Side-chain swaps in a minibinder against a Sigma 54 modulation/S30EA-like ribosomal protein

The target was a Sigma 54 modulation/S30EA-like ribosomal protein.

Target sequence: MPTIEVEVRGEMPPDSAEYARTMVLAVARHARESVLSARVRLTQGRDPKAERSVVARATMDVNGRPARARVAAETTHEAIDLLRNRLDYRLARLEHWRLWPGSMSADPYEQRPGQPKP

Starting binder sequence: MTWQEEILARLREVQKTGDAKEMFAIEDELLEVSEEEYERNQEFFYEASGLLNRVQARYFAAAAQ

The two are predicted to dock like this:
């Protein structure tokens, strides 16, 4: 099991740290290599005018290689859900994403033509 | 065009093309932004994150098939 640290900055639902820990465990379940540690920071912004003031960031140590993500959302749970999706994609990139079950094993966009921007 | 407007335009284009390589490149650029700059530009980063999440959700769903 990875060493999991969750830091909460600001006023948040009382289950925020537990929800974040559950998110890390779900991400680690998909990893091919050992997730040695994870650090998650959940920050409620101090600007009351900001609609989307919850920032979630994470760094995972995947067998010595970092997987990082940062998101912003309206609520803590939304931020954690988005963070999970980001971390899943970062792990897939680190761990040869072409090996995802049922994925495009040979990325058909690898040969993407250099479509010019207008 | 500002860097922020460029990022959003690139994200909208990736939504159309599904270019995973470009999607990851954009994410890398966003992650290099300092915490201070992120906090000063929260609305932009929220919008950029939302677009990026929609693209990633489509890519993830396709990968699950």
């Amino acid at each position: 099991m990875p060493t999991i640290e969750v830091e909460v900055r600001g006023e948040m639902p009382p289950d925020s740290a537990e929800y974040a820990r559950t998110m890390v465990l779900a991400v680690a379940r998909h990893a091919r290599e050992s997730v040695l540690s994870a650090r998650v920071r959940l920050t409620q912004g101090r600007d009351p005018k900001a609609e989307r003031s919850v920032v979630a960031r994470a760094t995972m140590d995947v067998n010595g290689r970092p997987a990082r993500a940062r998101v912003a959302a309206e609520t803590t749970h939304e931020a954690i859900d988005l963070l999970r999706n980001r971390l899943d994609y970062r792990l897939a990139r680190l761990e040869h994403w072409r090996l995802w079950p049922g994925s495009m094993s040979a990325d058909p966009y690898e040969q993407r033509p250099g479509q010019p921007k207008p | 065009m500002t860097w922020q407007e460029e990022i959003l335009a690139r994200l909208r284009e990736v939504q159309k093309t599904g270019d995973a390589k470009e999607m990851f490149a954009i994410e890398d650029e966003l992650l290099e932004v300092s915490e201070e700059e992120y906090e000063r530009n929260q609305e932009f980063f929220y919008e950029a994150s939302g677009l990026l999440n929609r693209v990633q959700a489509r890519y993830f769903a396709a990968a699950a098939q």

All structures and binding outcomes described here were computed, and none was measured.

The first candidate carried Q42→E + E43→A + S49→N + Q56→L in binder helix 4. Q42 had grazed target A50, R52 and S53, and E43 had no steady partner. The S49 backbone and Q56 had hydrogen-bonded to target R86, with Q56 also lying against Y89. The candidate ranked worse than the starting design, which remained the baseline. No reliable binding pose emerged, so disruption around R86 was only a possible cause.

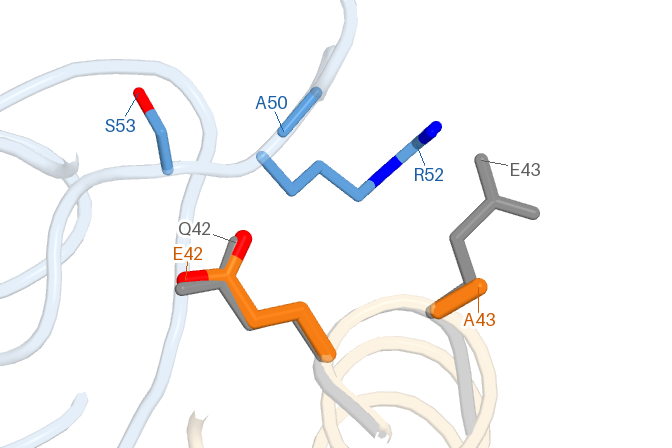
Binder swaps Q42→E + E43→A laid onto the earlier pose, with old side chains in gray, new ones in orange and target A50, R52 and S53 in blue. The close-ups each come from a single predicted structure, whose polar contacts are dashed; the text goes by what most predictions agree on, which may be fewer bonds.

E35→K + Q56→N reversed the charge of a helix 3 glutamate that had formed salt bridges with target R57 and R70, and shortened the glutamine beside target R86 and Y89. Predicted binding was reduced. The binder could not be placed with confidence, although a lysine facing arginines would plausibly be repelled.

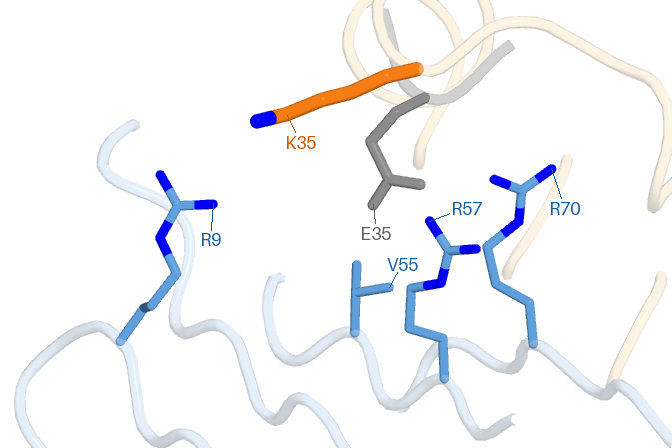
E35→K laid onto the earlier pose, near target R9, V55, R57 and R70.

E13→T + S49→V replaced a helix 1 residue with no regular target contact and the serine whose backbone bonded to target R86. Predicted affinity was lower, again without a dependable pose. Both new residues are β-branched and may have suited their helices poorly.

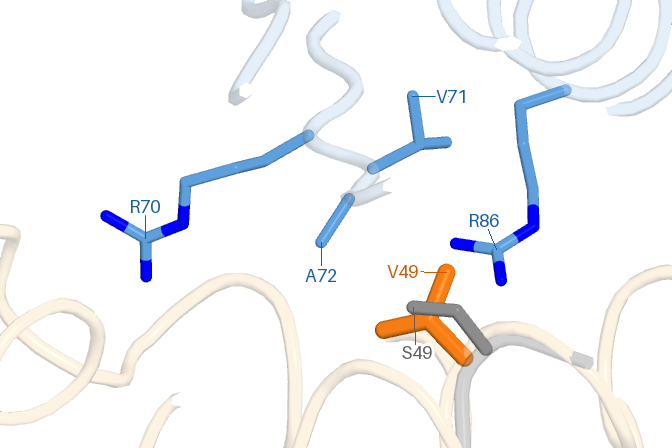
S49→V laid onto the earlier pose, near target R70, V71, A72 and R86.

The next candidate combined Y38→W + Q56→V. In helix 3, Y38 had rested on target V55, R70 and A72 and hydrogen-bonded to the A72 backbone, while Q56 had engaged target R86 and Y89. It ranked better and became the baseline. In a shifted pose, W38 covered V55 and R70, and V56 lay against R86 and Y89. Binder E35 also reached target R9, and binder Y59 met target W100. Nonpolar packing apparently outweighed the lost hydrogen bonds, though neither swap was tested alone.

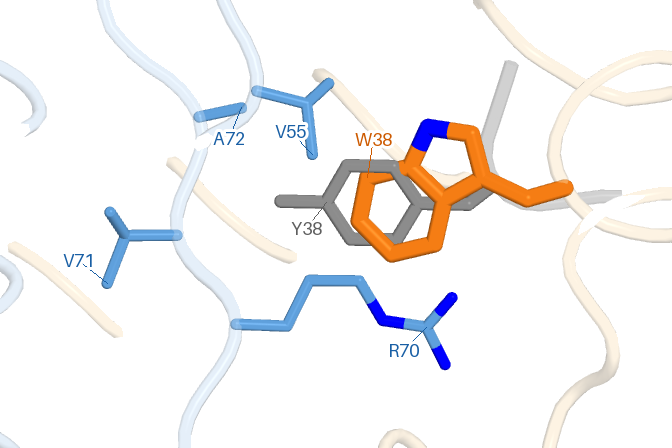
Y38→W beside target V55, R70, V71 and A72.

F24→S + L31→A + S49→A + N53→K spanned helices 2 and 4. F24 had leaned on target Y89 and R93, and L31 on target R68 and A69. Binder S49 and N53 had hydrogen-bonded to the target A72 backbone, with N53 also contacting L82 and R86. The modelled interface deteriorated. The binder moved, S24 bonded to target R90, and A31 kept its packing on R68 but not A69. A49 only brushed R86, and K53 retained just L82. Lost hydrophobic bulk and a positive charge near R86 could both have contributed.

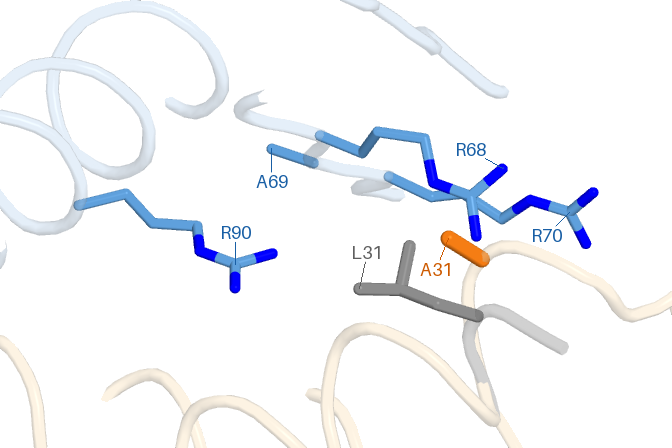
L31→A beside target R68, A69, R70 and R90.

F60→M exchanged a ring late in helix 4 that had sat against target D88 and Y89. This candidate ranked far better and was carried forward. M60 kept those partners and extended to target A92. As the pose adjusted, binder Y59 settled on Y89, and binder E27 traded its salt bridge to target R86 for one to R93. The flexible methionine probably followed the surface of the target helix more closely than a rigid ring could.

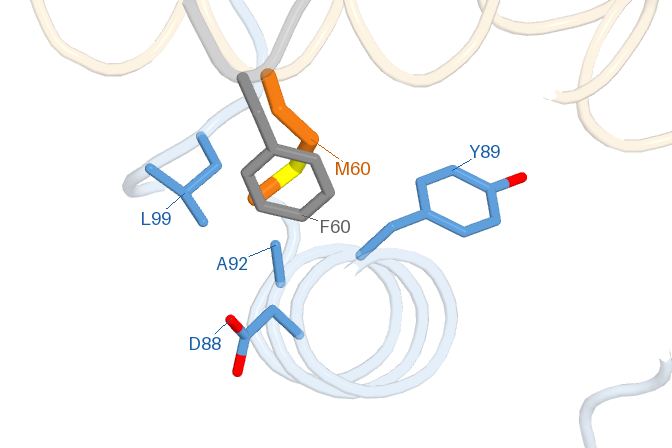
F60→M near target D88, Y89, A92 and L99, with the old binder laid onto the new pose.

E27→D shortened a helix 2 acid that had paired with target R90 and R93 and hydrogen-bonded to Y89. Predicted binding was essentially unchanged, and the baseline kept its glutamate. D27 bridged target R86 and R90, while the binder F24 backbone bonded to Y89. With several arginines nearby, either acid seemed able to find partners.

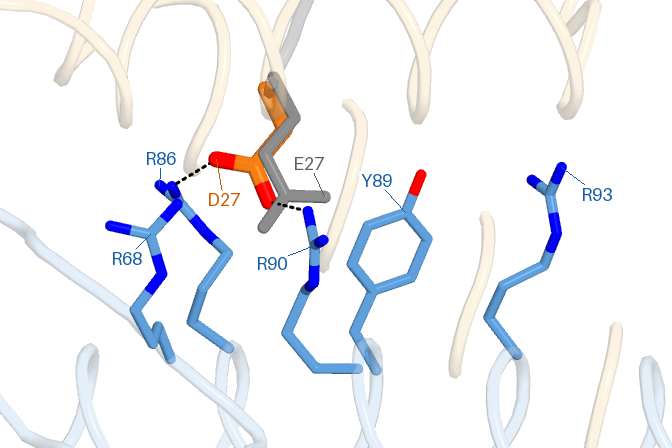
E27→D among target R68, R86, Y89, R90 and R93.

W38→Y + S49→N + V56→Y + M60→F altered both ends of the interface. W38 had covered target V55 and R70, and S49 had bonded to the target A72 backbone. V56 had touched target Y89, as had M60, which also reached D88 and A92. Predicted affinity was far lower. Y38 lost V55, N49 made only glancing contacts, and F60 held Y89 alone, while Y56 lay on target R86 and Y89. Restoring phenylalanine probably accounted for part of the drop, given the earlier single swap at position 60.

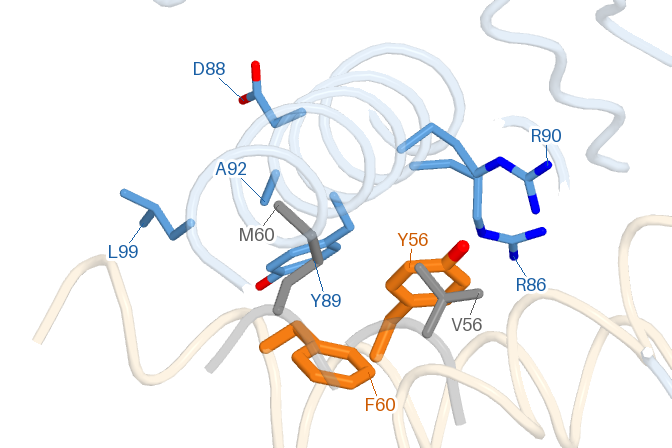
V56→Y + M60→F beside target R86, D88, Y89 and A92.

G50→A + N53→D changed a helix 4 glycine with no stable target contact and the asparagine that had touched target L82 and hydrogen-bonded to R86. The pair ranked far worse. D53 formed a salt bridge with R86, but the pose shifted, separating binder Y46 from target A73 and binder M60 from target D88. A50 found no partner, and the contacts did not readily explain so large a loss.

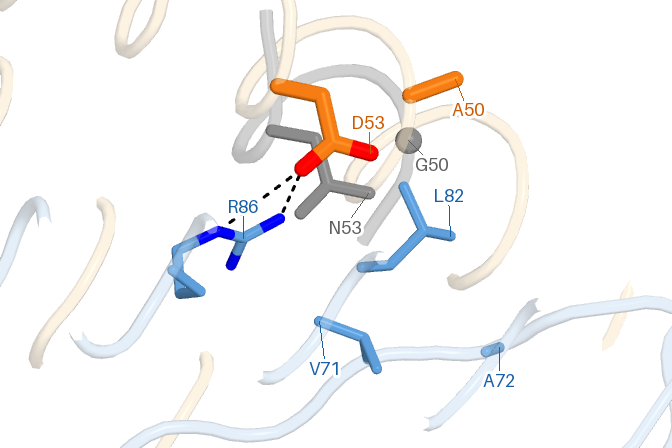
G50→A + N53→D near target V71, A72, L82 and R86.

E32→Q neutralized a helix 2 residue that had made a salt bridge with target R68. Predicted binding was reduced. Q32 merely skimmed target R70, and no other contacts changed. Because glutamine is nearly the same size as glutamate, the missing charge was the likely cause.

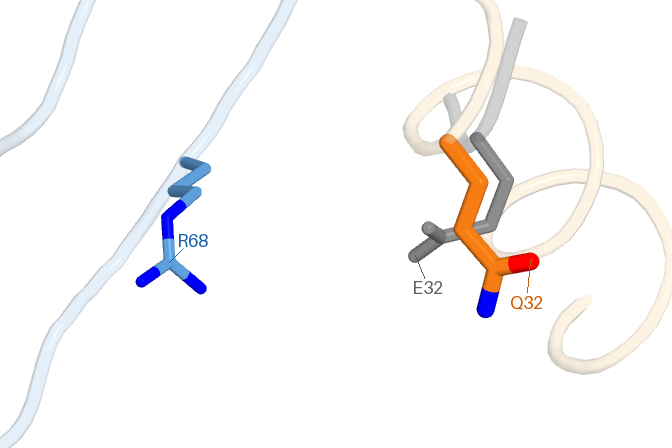
E32→Q beside target R68.

Y46→H placed a smaller, more polar ring in helix 4, where tyrosine had rested on target A72 and A73. The candidate ranked worse. H46 hydrogen-bonded with target R52 and touched S53, V55 and A72, but in the altered pose binder E27 lost target Y89 and R93. The local gains may have come at the expense of the fit along the target helix.

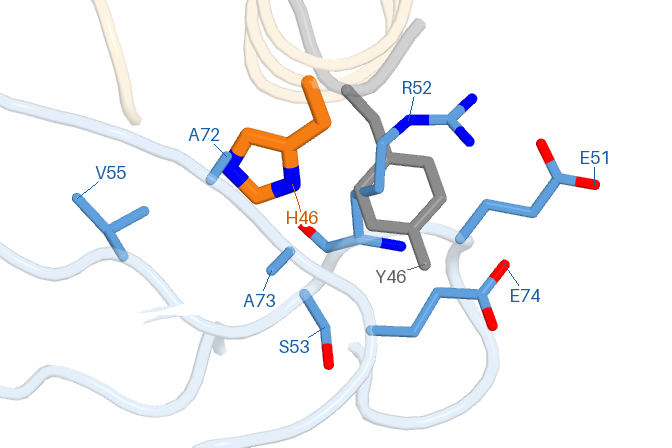
Y46→H near target R52, S53, V55, A72 and A73.

Y46→L replaced the same tyrosine, over target A72 and A73, with an aliphatic side chain. Predicted affinity was lower than for the baseline. L46 contacted only target R52, and binder M60 slipped away from target D88 and A92. Together, the two swaps suggested that the large tyrosine ring helped set the binder's orientation.

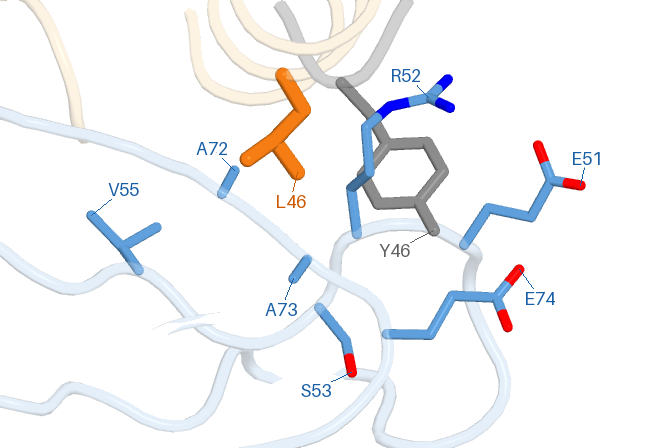
Y46→L near target R52, S53, V55, A72 and A73.

Another candidate carried A20→G + D28→G + L30→F + E35→M. A20 had touched target W100, and the L30 backbone had bonded to target R70. D28 had formed salt bridges with target R90 and R93, and E35 with target R41 and R57. The modelled interface deteriorated sharply. Neither glycine held a contact, F30 only grazed R70, and M35 sat loosely by R57 and R70. Removing the acids was a likely cause, and the glycines may also have loosened helix 2.

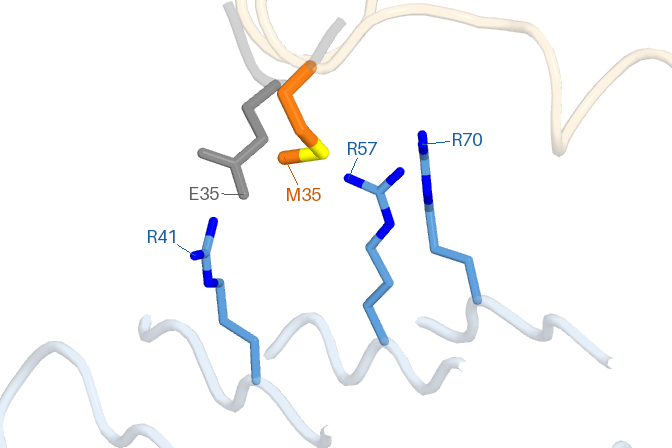
E35→M beside target R41, R57 and R70.

A20→S + E27→D + Q42→E + N53→D revisited several positions. A20 had met target W100, and E27 had engaged target Y89, R90 and R93. Q42 had brushed target R46, D47 and A50, and N53 had contacted target L82 and R86. Predicted binding improved, making this the new baseline. S20 had no steady partner, and E42 lay at the fringe of target R52. D27 kept Y89, R90 and R93, while D53 formed a salt bridge with R86, which also gained hydrogen bonds from binder S49. Better charge pairing at R86 may have helped, but no single swap could be credited. The earlier loss with D53 therefore seemed to reflect its context, possibly the accompanying G50→A.

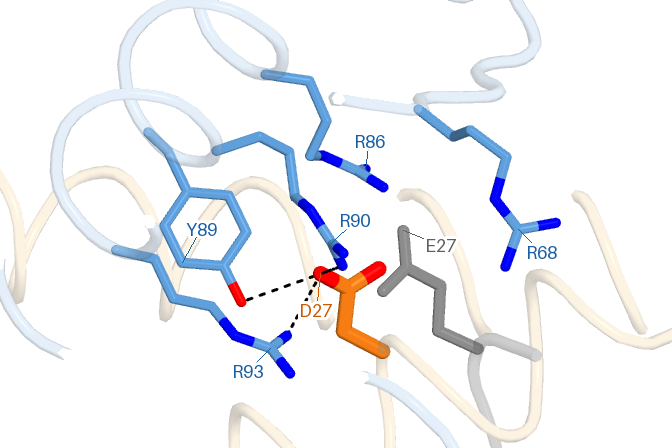
E27→D with target R68, R86, Y89, R90 and R93.

W38→Y + S49→N + G50→S + D53→N replaced the tryptophan over target V55 and R70, the serine and aspartate holding target R86, and the noncontacting glycine. Predicted binding was greatly reduced. Y38 kept the same partners, N49 turned to target V71, and N53 touched target L82 and offered R86 a hydrogen bond in place of the salt bridge. Binder D27 also lost its bonds to target Y89 and R93. A weakened network around R86 was a plausible explanation, although the other swaps could have contributed.

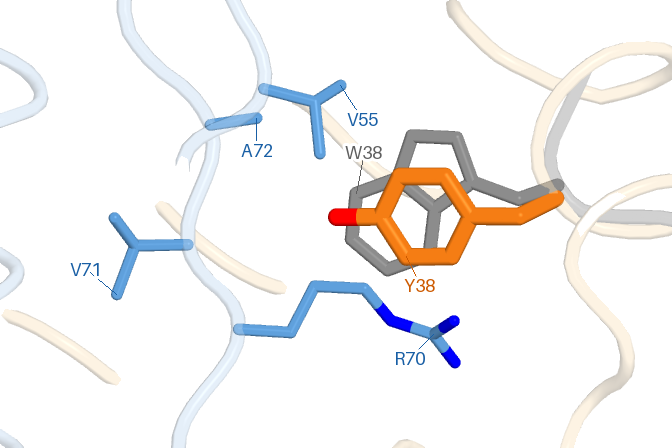
W38→Y near target V55, R70, V71 and A72, with the old binder laid onto the new pose.

F24→V + A25→D changed neighbors in helix 2, where F24 had lain against target Y89 and R93 and A25 had no lasting contact. The candidate ranked worse. V24 still touched both target residues and D25 found no partner, but the pose moved and binder D27 lost Y89 and R93. The larger ring may have supported the adjacent polar contacts.

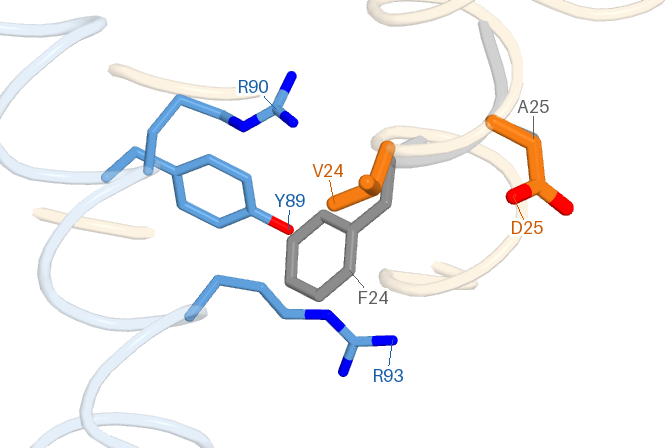
F24→V + A25→D near target Y89, R90 and R93, with the old binder laid onto the new pose.

The best design overall carried A20→S + E27→D + Y38→W + Q42→E + N53→D + Q56→V + F60→M. It ranked far better than the starting binder, and its interface was predicted with confidence.

Final binder sequence: MTWQEEILARLREVQKTGDSKEMFAIDDELLEVSEEEWERNEEFFYEASGLLDRVVARYMAAAAQ

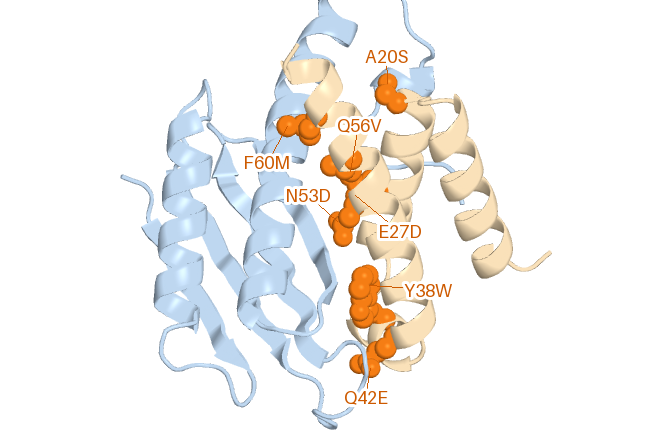
The whole final complex, with the target in pale blue, the binder in pale orange and side chains that differ from the start as orange spheres.

The predictions favored a binder that met this arginine-rich surface with well-placed acids. These were D27 and D28 for target R90 and R93, E32 for target R68, E35 for target R9 and R41, and, in the final context, D53 with S49 for target R86. Position 27 accepted either acid. Nonpolar packing complemented the charges, with binder F24, V56 and Y59 around target Y89, binder L31 on target R68 and A69, binder W38 over target V55 and R70, and binder Y46 by target R52 and A72. The clearest isolated gain came from a flexible methionine at position 60, reaching target A92.

The predictions disfavored neutralizing binder E32, replacing Y46 with histidine or leucine, and keeping phenylalanine at 60. With less certainty, because these swaps came in groups, they also disfavored removing the acids at 28 and 35, shrinking F24 or L31, and replacing S49 or G50.